Student: The target is a GIY-YIG nuclease family protein from Nevskiaceae: MPDSPAPAPWYVYMLECTGDLLYTGVTPDVAQRFEKHRSGRGAAFTRINPPLRVLAALACENRSAALKAEAALKKRRRPAKLAWVRENPWPT

The starting nanobody, numbered sequentially along its chain, is: QVQLQESGGGLVQAGGSLRLSCAVSGSISRIVLMGWYRQAPGKQREFVASIFDNGSITYRDSVKGRFTISRDNAKNTVYLQMNSLKPEDTAVYYCNAKVFLGSGSGESKSYWGQGTQVTVSS

Structure prediction before any mutation:
Amino acid sequence: MPDSPAPAPWYVYMLECTGDLLYTGVTPDVAQRFEKHRSGRGAAFTRINPPLRVLAALACENRSAALKAEAALKKRRRPAKLAWVRENPWPT
Amino acid sequence: QVQLQESGGGLVQAGGSLRLSCAVSGSISRIVLMGWYRQAPGKQREFVASIFDNGSITYRDSVKGRFTISRDNAKNTVYLQMNSLKPEDTAVYYCNAKVFLGSGSGESKSYWGQGTQVTVSS
């Protein structure tokens, strides 16, 4: 049996923000990243449009896989983004 | 292919207890997260409890102190012990597993069981 732990996954996630806006990003730690966004230390977009909650997240094996998933998700129109949210529920 | 099978649902009086089980079978590389969701008629599916591969546990606030999630890694099985059941806990309970299959895009896949009915009478 392997003695070392498996590498920690990376996540592509989606936030609900004020103004009915959606924000997509990647992180190794969804809770920590959400707190950075909530405190104004996350991104310019979420400073202007404060985050309300994490809607969904998807685990990826590594950062490269998460970035590819993020890029694909950003290209979707809003109805398809919301379908993705329903398919990828995250513990609140 | 990955399959999830829930069991342990049923009819119980308010204040009673039930224990749900969810067994994962099929070809998987790694389970990242397992959890329980529930859906009552006419309502949206809602989160109940989850357990990560690192042991971290999260509960919906309304079930904290009444429900306990646990797992048996040797059997790829997660359990939900439900105590002090209330009529508002009545729902179909679904097991969810987020897994890596070991090939493809590097994205995890989310699998759902067929659901098990929990009915709590007053």

Tutor: Every structure and binding verdict here comes from computation, with no experimental measurement behind it.

Student: What does L33R+F100Y, in the binder's CDR1 and CDR3, do?

Tutor: It scores far below the starting design, which remains our template. Binder L33 lies against target W90 and P91, while F100 covers target P9, A59, C60 and E61. Adding charge and a hydroxyl may disturb these largely nonpolar contacts, but the variant cannot be placed reliably, and neither mutation can be blamed alone.

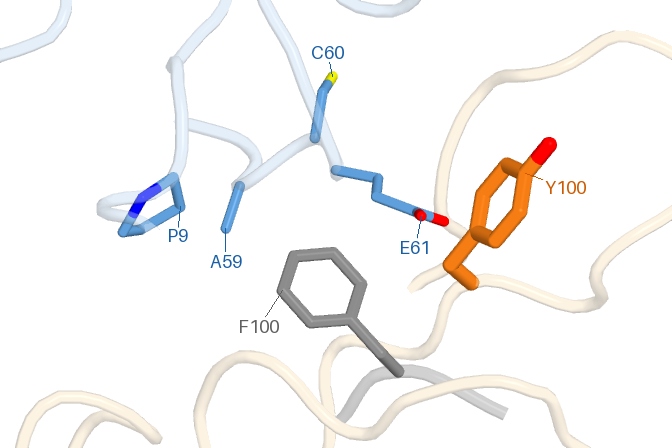
F100Y is shown by target P9, A59, C60 and E61, with the old side chain gray, the new one orange and target residues blue. The close-ups each come from a single predicted structure, whose polar contacts are dashed; the text counts only contacts that most of the models share.

Student: How about E107F in CDR3?

Tutor: The predicted effect is negative. The glutamate rests against target L58 and A69; phenylalanine keeps A69 but trades L58 for C60 and A65, and binder V32 picks up target A59. The ring may sit less comfortably here despite its new neighbors.

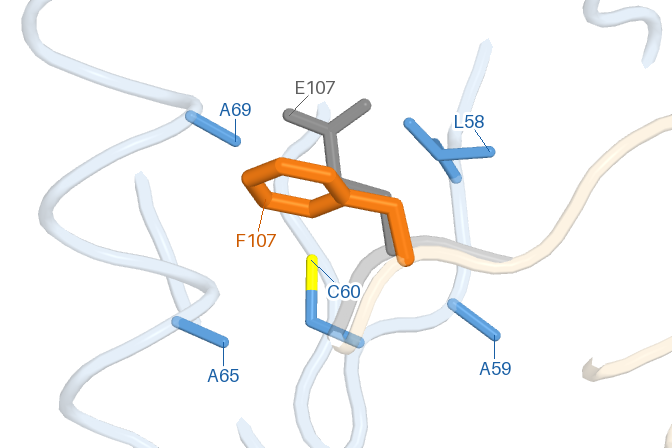
E107F is shown with target L58, C60, A65 and A69.

Student: And T58K in CDR2?

Tutor: It is predicted to boost binding, and becomes the template. Threonine touches only target P91. Lysine keeps that contact, hydrogen-bonds to the P91 backbone and reaches T92, while binder V32 gains target A59. A longer side chain ending in a hydrogen-bond donor plausibly suits the target's C-terminal tail.

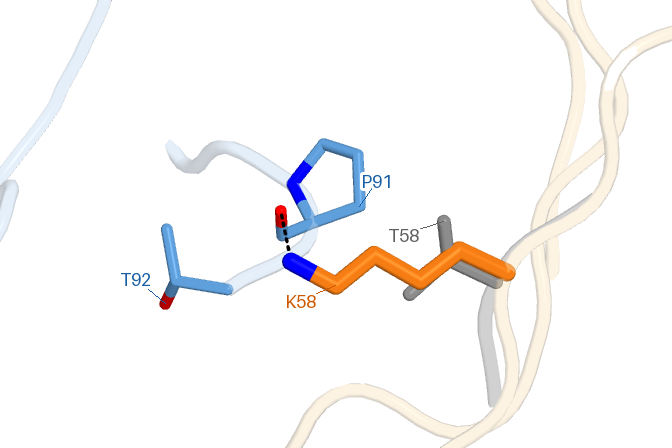
T58K is shown beside target P91 and T92.

Student: What happens with S110N in CDR3?

Tutor: This design comes out ahead in the prediction, so N110 is carried forward. Serine has no consistent partner, whereas asparagine hydrogen-bonds to target N88 and the backbone of E87. Its amide probably spans a gap too wide for serine. Binder R30 also gains contact with target A6, and binder K98 with target W90.

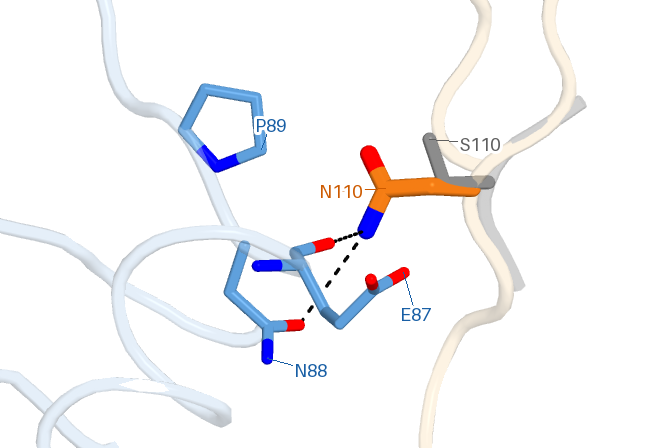
S110N is shown with target E87, N88 and P89.

Student: What about V32P+S105P, in CDR1 and CDR3?

Tutor: By the model, it is far less likely to bind than the template. Binder V32 sits against target A59, but proline only grazes A59 and P9. Position 105 shifts a faint contact from target A65 to E61. Binder K98 and G106 gain contacts, yet R30 loses its packing with target A6 and P9, and F52 with target P91. Proline restricts the backbone, so either mutation might distort its loop.

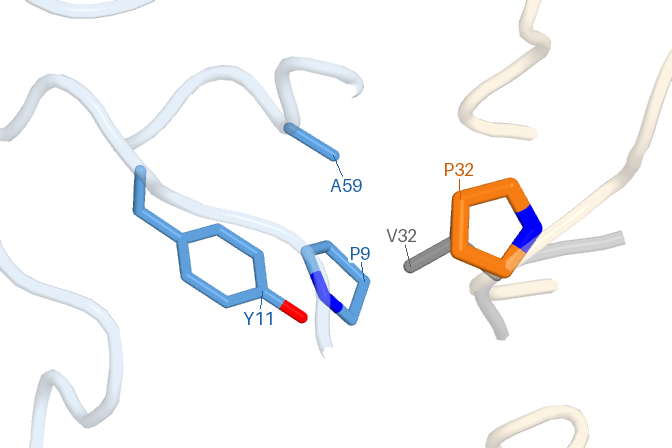
V32P is shown near target P9, Y11 and A59.

Student: How does K98N+S105D, both in CDR3, fare?

Tutor: The predicted effect is positive, and both mutations join the template. The contacts don't explain it. Binder K98 hydrogen-bonds to the target's P89 backbone and leans on its W90, while asparagine merely brushes target L58 and A59. Position 105 stays marginally in touch with target A65. Binder R30, L33 and N110 even lose contacts with target P9, W90 and E87, respectively. Neither mutation can take the credit alone.

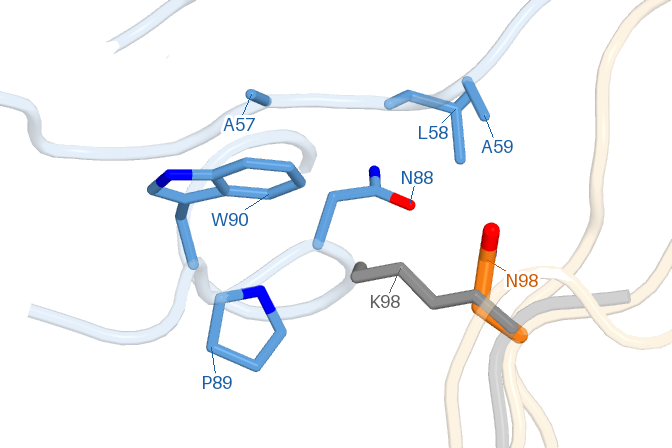
K98N is shown with target L58, A59, P89 and W90.

Student: And S108K+N110R, in the same loop?

Tutor: It scores about level with the template, which stays. Binder S108 pairs backbone to backbone with target A59, and lysine loses that hold. Arginine replaces N110's hydrogen bond to target N88 with bonds to the target's A57 and P89 backbones, and lies along its L58, N88 and P89. Binder N98 and D105 gain contacts as G106 and E107 lose theirs, so gains and losses may cancel.

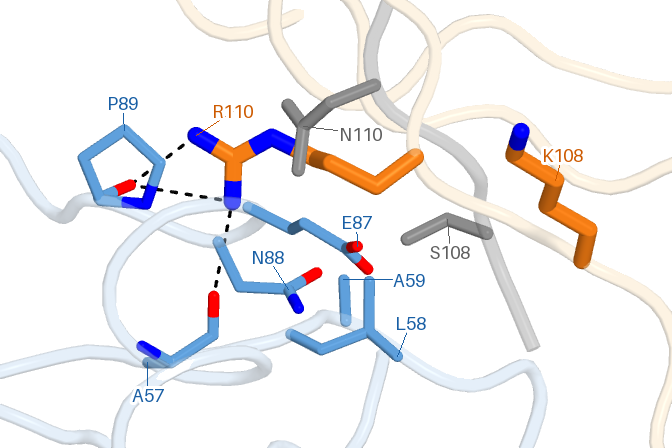
S108K+N110R is shown with target A57, L58, A59, N88 and P89.

Student: What does G106R in CDR3 do?

Tutor: It is predicted to diminish binding. Arginine preserves glycine's backbone hydrogen bond with target E61, but brings a positive charge near target K68. Repulsion may contribute, as may the loss of glycine's backbone freedom.

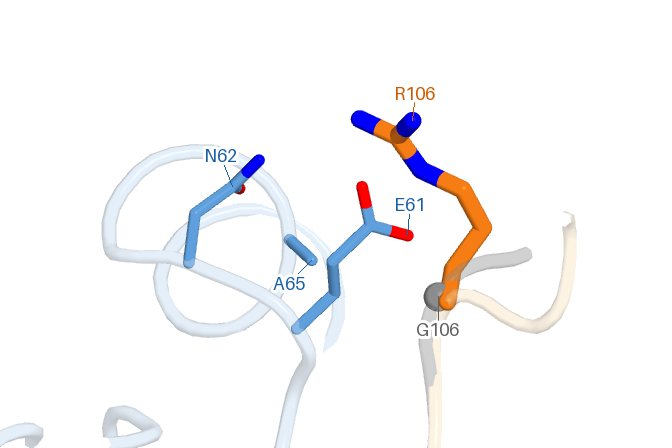
G106R is shown beside target E61, N62 and A65.

Student: How about R30L+E107M, in CDR1 and CDR3?

Tutor: That design comes out behind in the prediction. Binder R30 touches target A6 and hydrogen-bonds to the P7 backbone; leucine, whose side chain cannot donate that bond, makes no lasting contact. Methionine retains E107's contacts with target L58 and A69. This points toward R30L, though the pair doesn't isolate it.

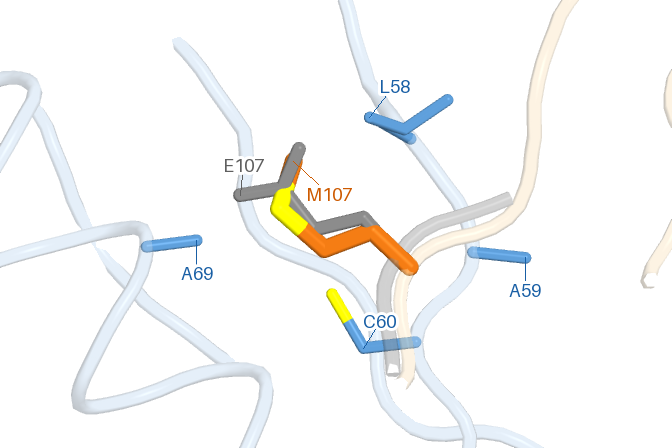
E107M is shown with target L58, A59, C60 and A69.

Student: And D53S in CDR2?

Tutor: The predicted effect is neutral, and the template keeps D53. Neither aspartate nor serine steadily engages the target, which probably explains why removing the charge matters little.

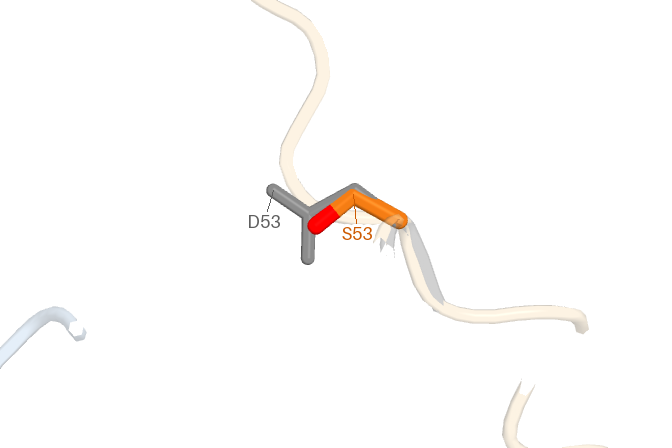
D53S is shown with no target residue close enough to draw.

Student: What happens with K58V+G106K, in CDR2 and CDR3?

Tutor: It scores below the template. Valine still touches target P91, the only contact binder K58 makes in this template. Lysine at 106 keeps the backbone bond to target E61 and adds a salt bridge with it, while binder E107 loses target A69. An attractive charge pair is thus no guarantee of improvement, and either mutation could carry the cost.

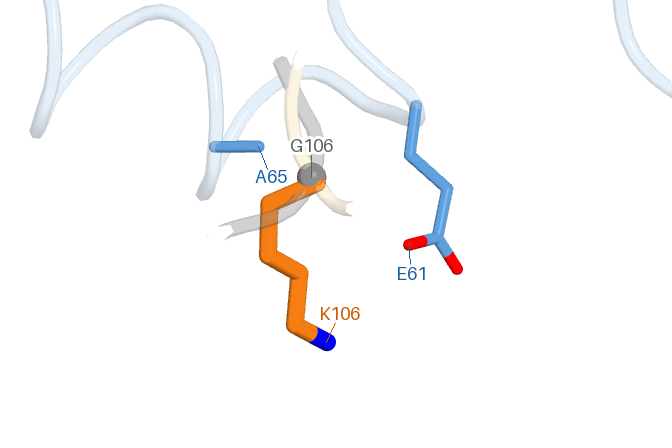
G106K is shown beside target E61 and A65.

Student: What about F100G+G106E in CDR3?

Tutor: The predicted effect is strongly negative. Glycine removes the ring that covers target A59, C60 and E61, and glutamate puts an acid where the binder's backbone pairs with the acidic target E61. Lost packing and repulsion are both plausible, but there is no trustworthy complex to check them against.

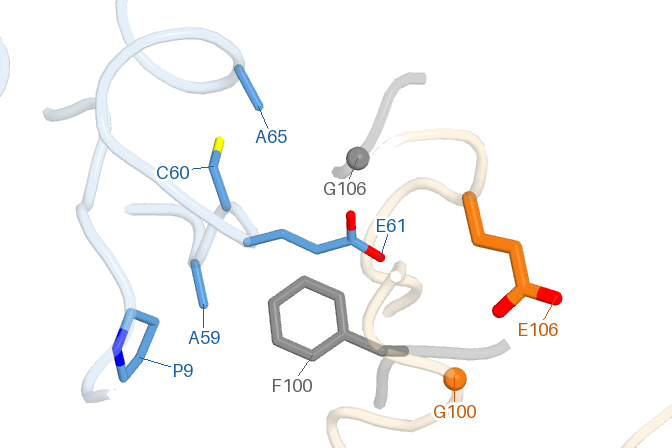
F100G+G106E is laid onto the earlier design's pose, with target P9, A59, C60, E61 and A65.

Student: How does S50A in CDR2 do?

Tutor: Predicted binding is essentially unchanged, so S50 stays. Alanine sits against target P91 just as serine does, and binder L33 gains target W90. The hydroxyl appears dispensable for this contact.

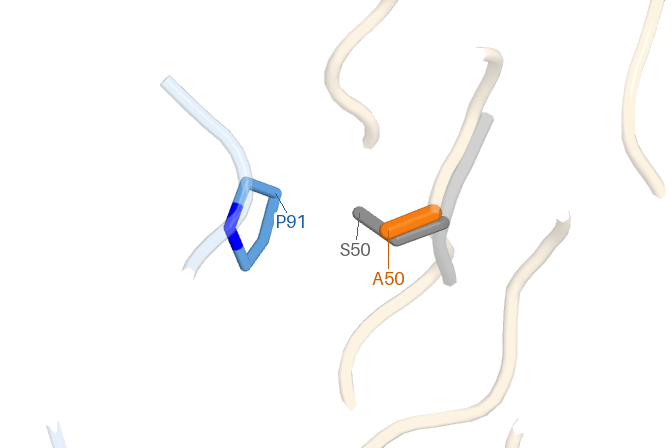
S50A is shown next to target P91.

Student: And N110K in CDR3?

Tutor: It comes out far behind in the prediction. Lysine lies against target N88 and P89 but gives up asparagine's hydrogen bond to N88. Binder R45, in the framework, also loses its bond to the target's R86 backbone. Hydrogen bonding may matter more than charge here, since arginine, also positive, forms its own bonds and scores level when paired with S108K.

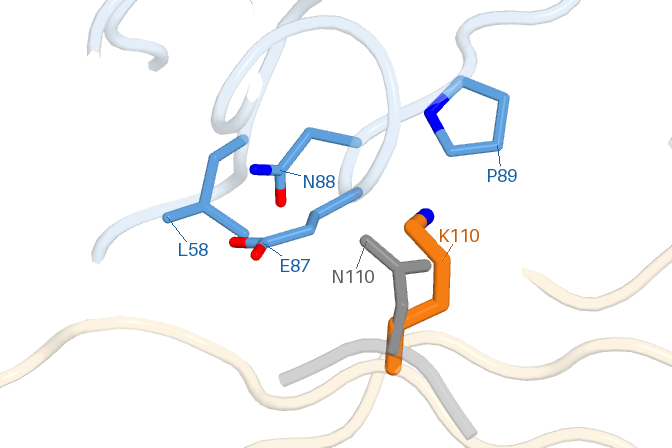
N110K is shown with target L58, E87, N88 and P89.

Student: What does G106F in CDR3 do?

Tutor: By the model, this design is less likely to bind. The backbone bond with target E61 survives and the ring adds packing on that residue, so the contacts don't account for the drop. Since arginine also scores lower here, the loop may prefer a shape that glycine adopts most easily.

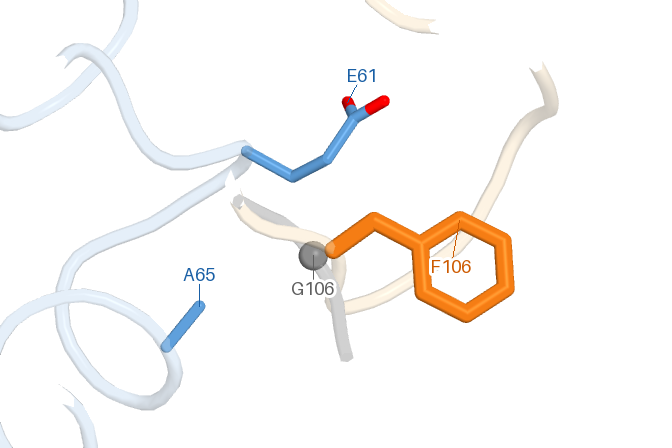
G106F is shown beside target E61 and A65.

Student: How about N98L+F100L, also in CDR3?

Tutor: It is predicted to diminish binding sharply. Leucine at 98 turns a glancing contact with target A59 into real packing, while leucine at 100 keeps target C60 and E61 but loses A59. Binder L33 gains target W90 and P91, to no avail. Leucine may be a poor substitute for the broad, flat ring, although N98L could share the blame.

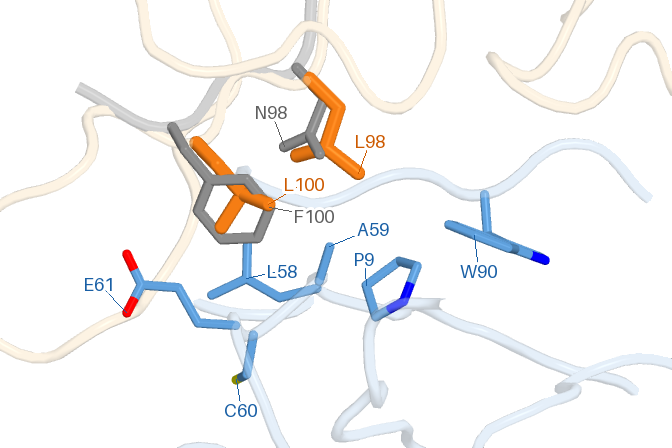
N98L+F100L is shown with target L58, A59, C60 and E61.

Student: And R30Y+N98G, in CDR1 and CDR3?

Tutor: It scores far below the template. Tyrosine replaces the arginine that holds target A6 and P7, and glycine removes a side chain that skims target L58 and A59. A lost anchor or a floppier CDR3 could be responsible, but without a dependable placement both are guesses.

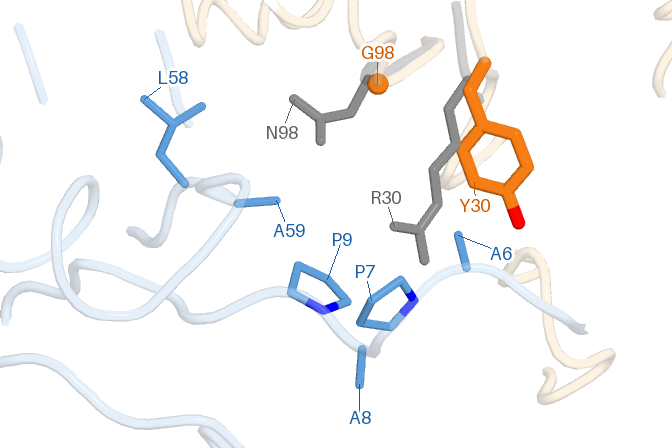
R30Y+N98G is laid onto the earlier design's pose, with target A6, P7, L58 and A59.

Student: Which design is best overall?

Tutor: The template carrying T58K+K98N+S105D+S110N, which scores far above the start and has a confidently predicted interface: QVQLQESGGGLVQAGGSLRLSCAVSGSISRIVLMGWYRQAPGKQREFVASIFDNGSIKYRDSVKGRFTISRDNAKNTVYLQMNSLKPEDTAVYYCNANVFLGSGDGESKNYWGQGTQVTVSS

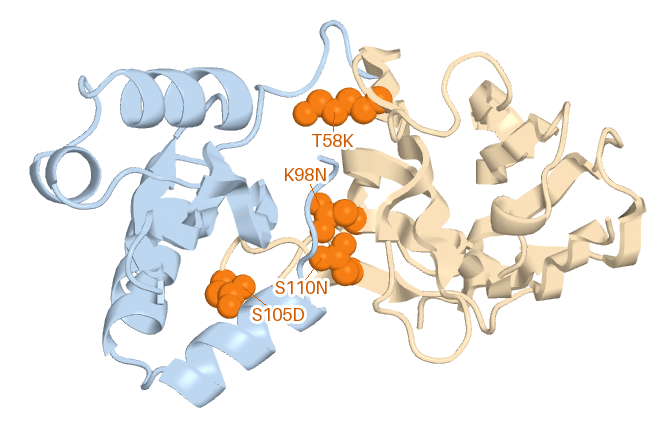
The whole final complex is shown with the target pale blue, the binder pale orange and side chains that differ from the start as orange spheres.

Student: So what does this target want from a binder?

Tutor: The predictions favor a nonpolar cradle for target P89, W90 and P91, built from the binder's aromatic Y37, F47, F52 and W112, with serine or alanine at 50 and lysine at 58. Along target L58 to E61, they favor backbone pairing through binder G106 and S108, supported by the F100 ring, V32 and E107. Around the edges they favor hydrogen-bonding side chains: binder R30, R45 and N110 reach target P7, R86 and N88, respectively. Binder N98 and D105 are favored as a pair, for unclear reasons.

On the binder, the predictions argue against bulky residues at 106, phenylalanine at 107 and lysine at 110. Replacing R30 or F100, or putting prolines at 32 and 105, also looks unfavorable, though that evidence comes only from paired mutations.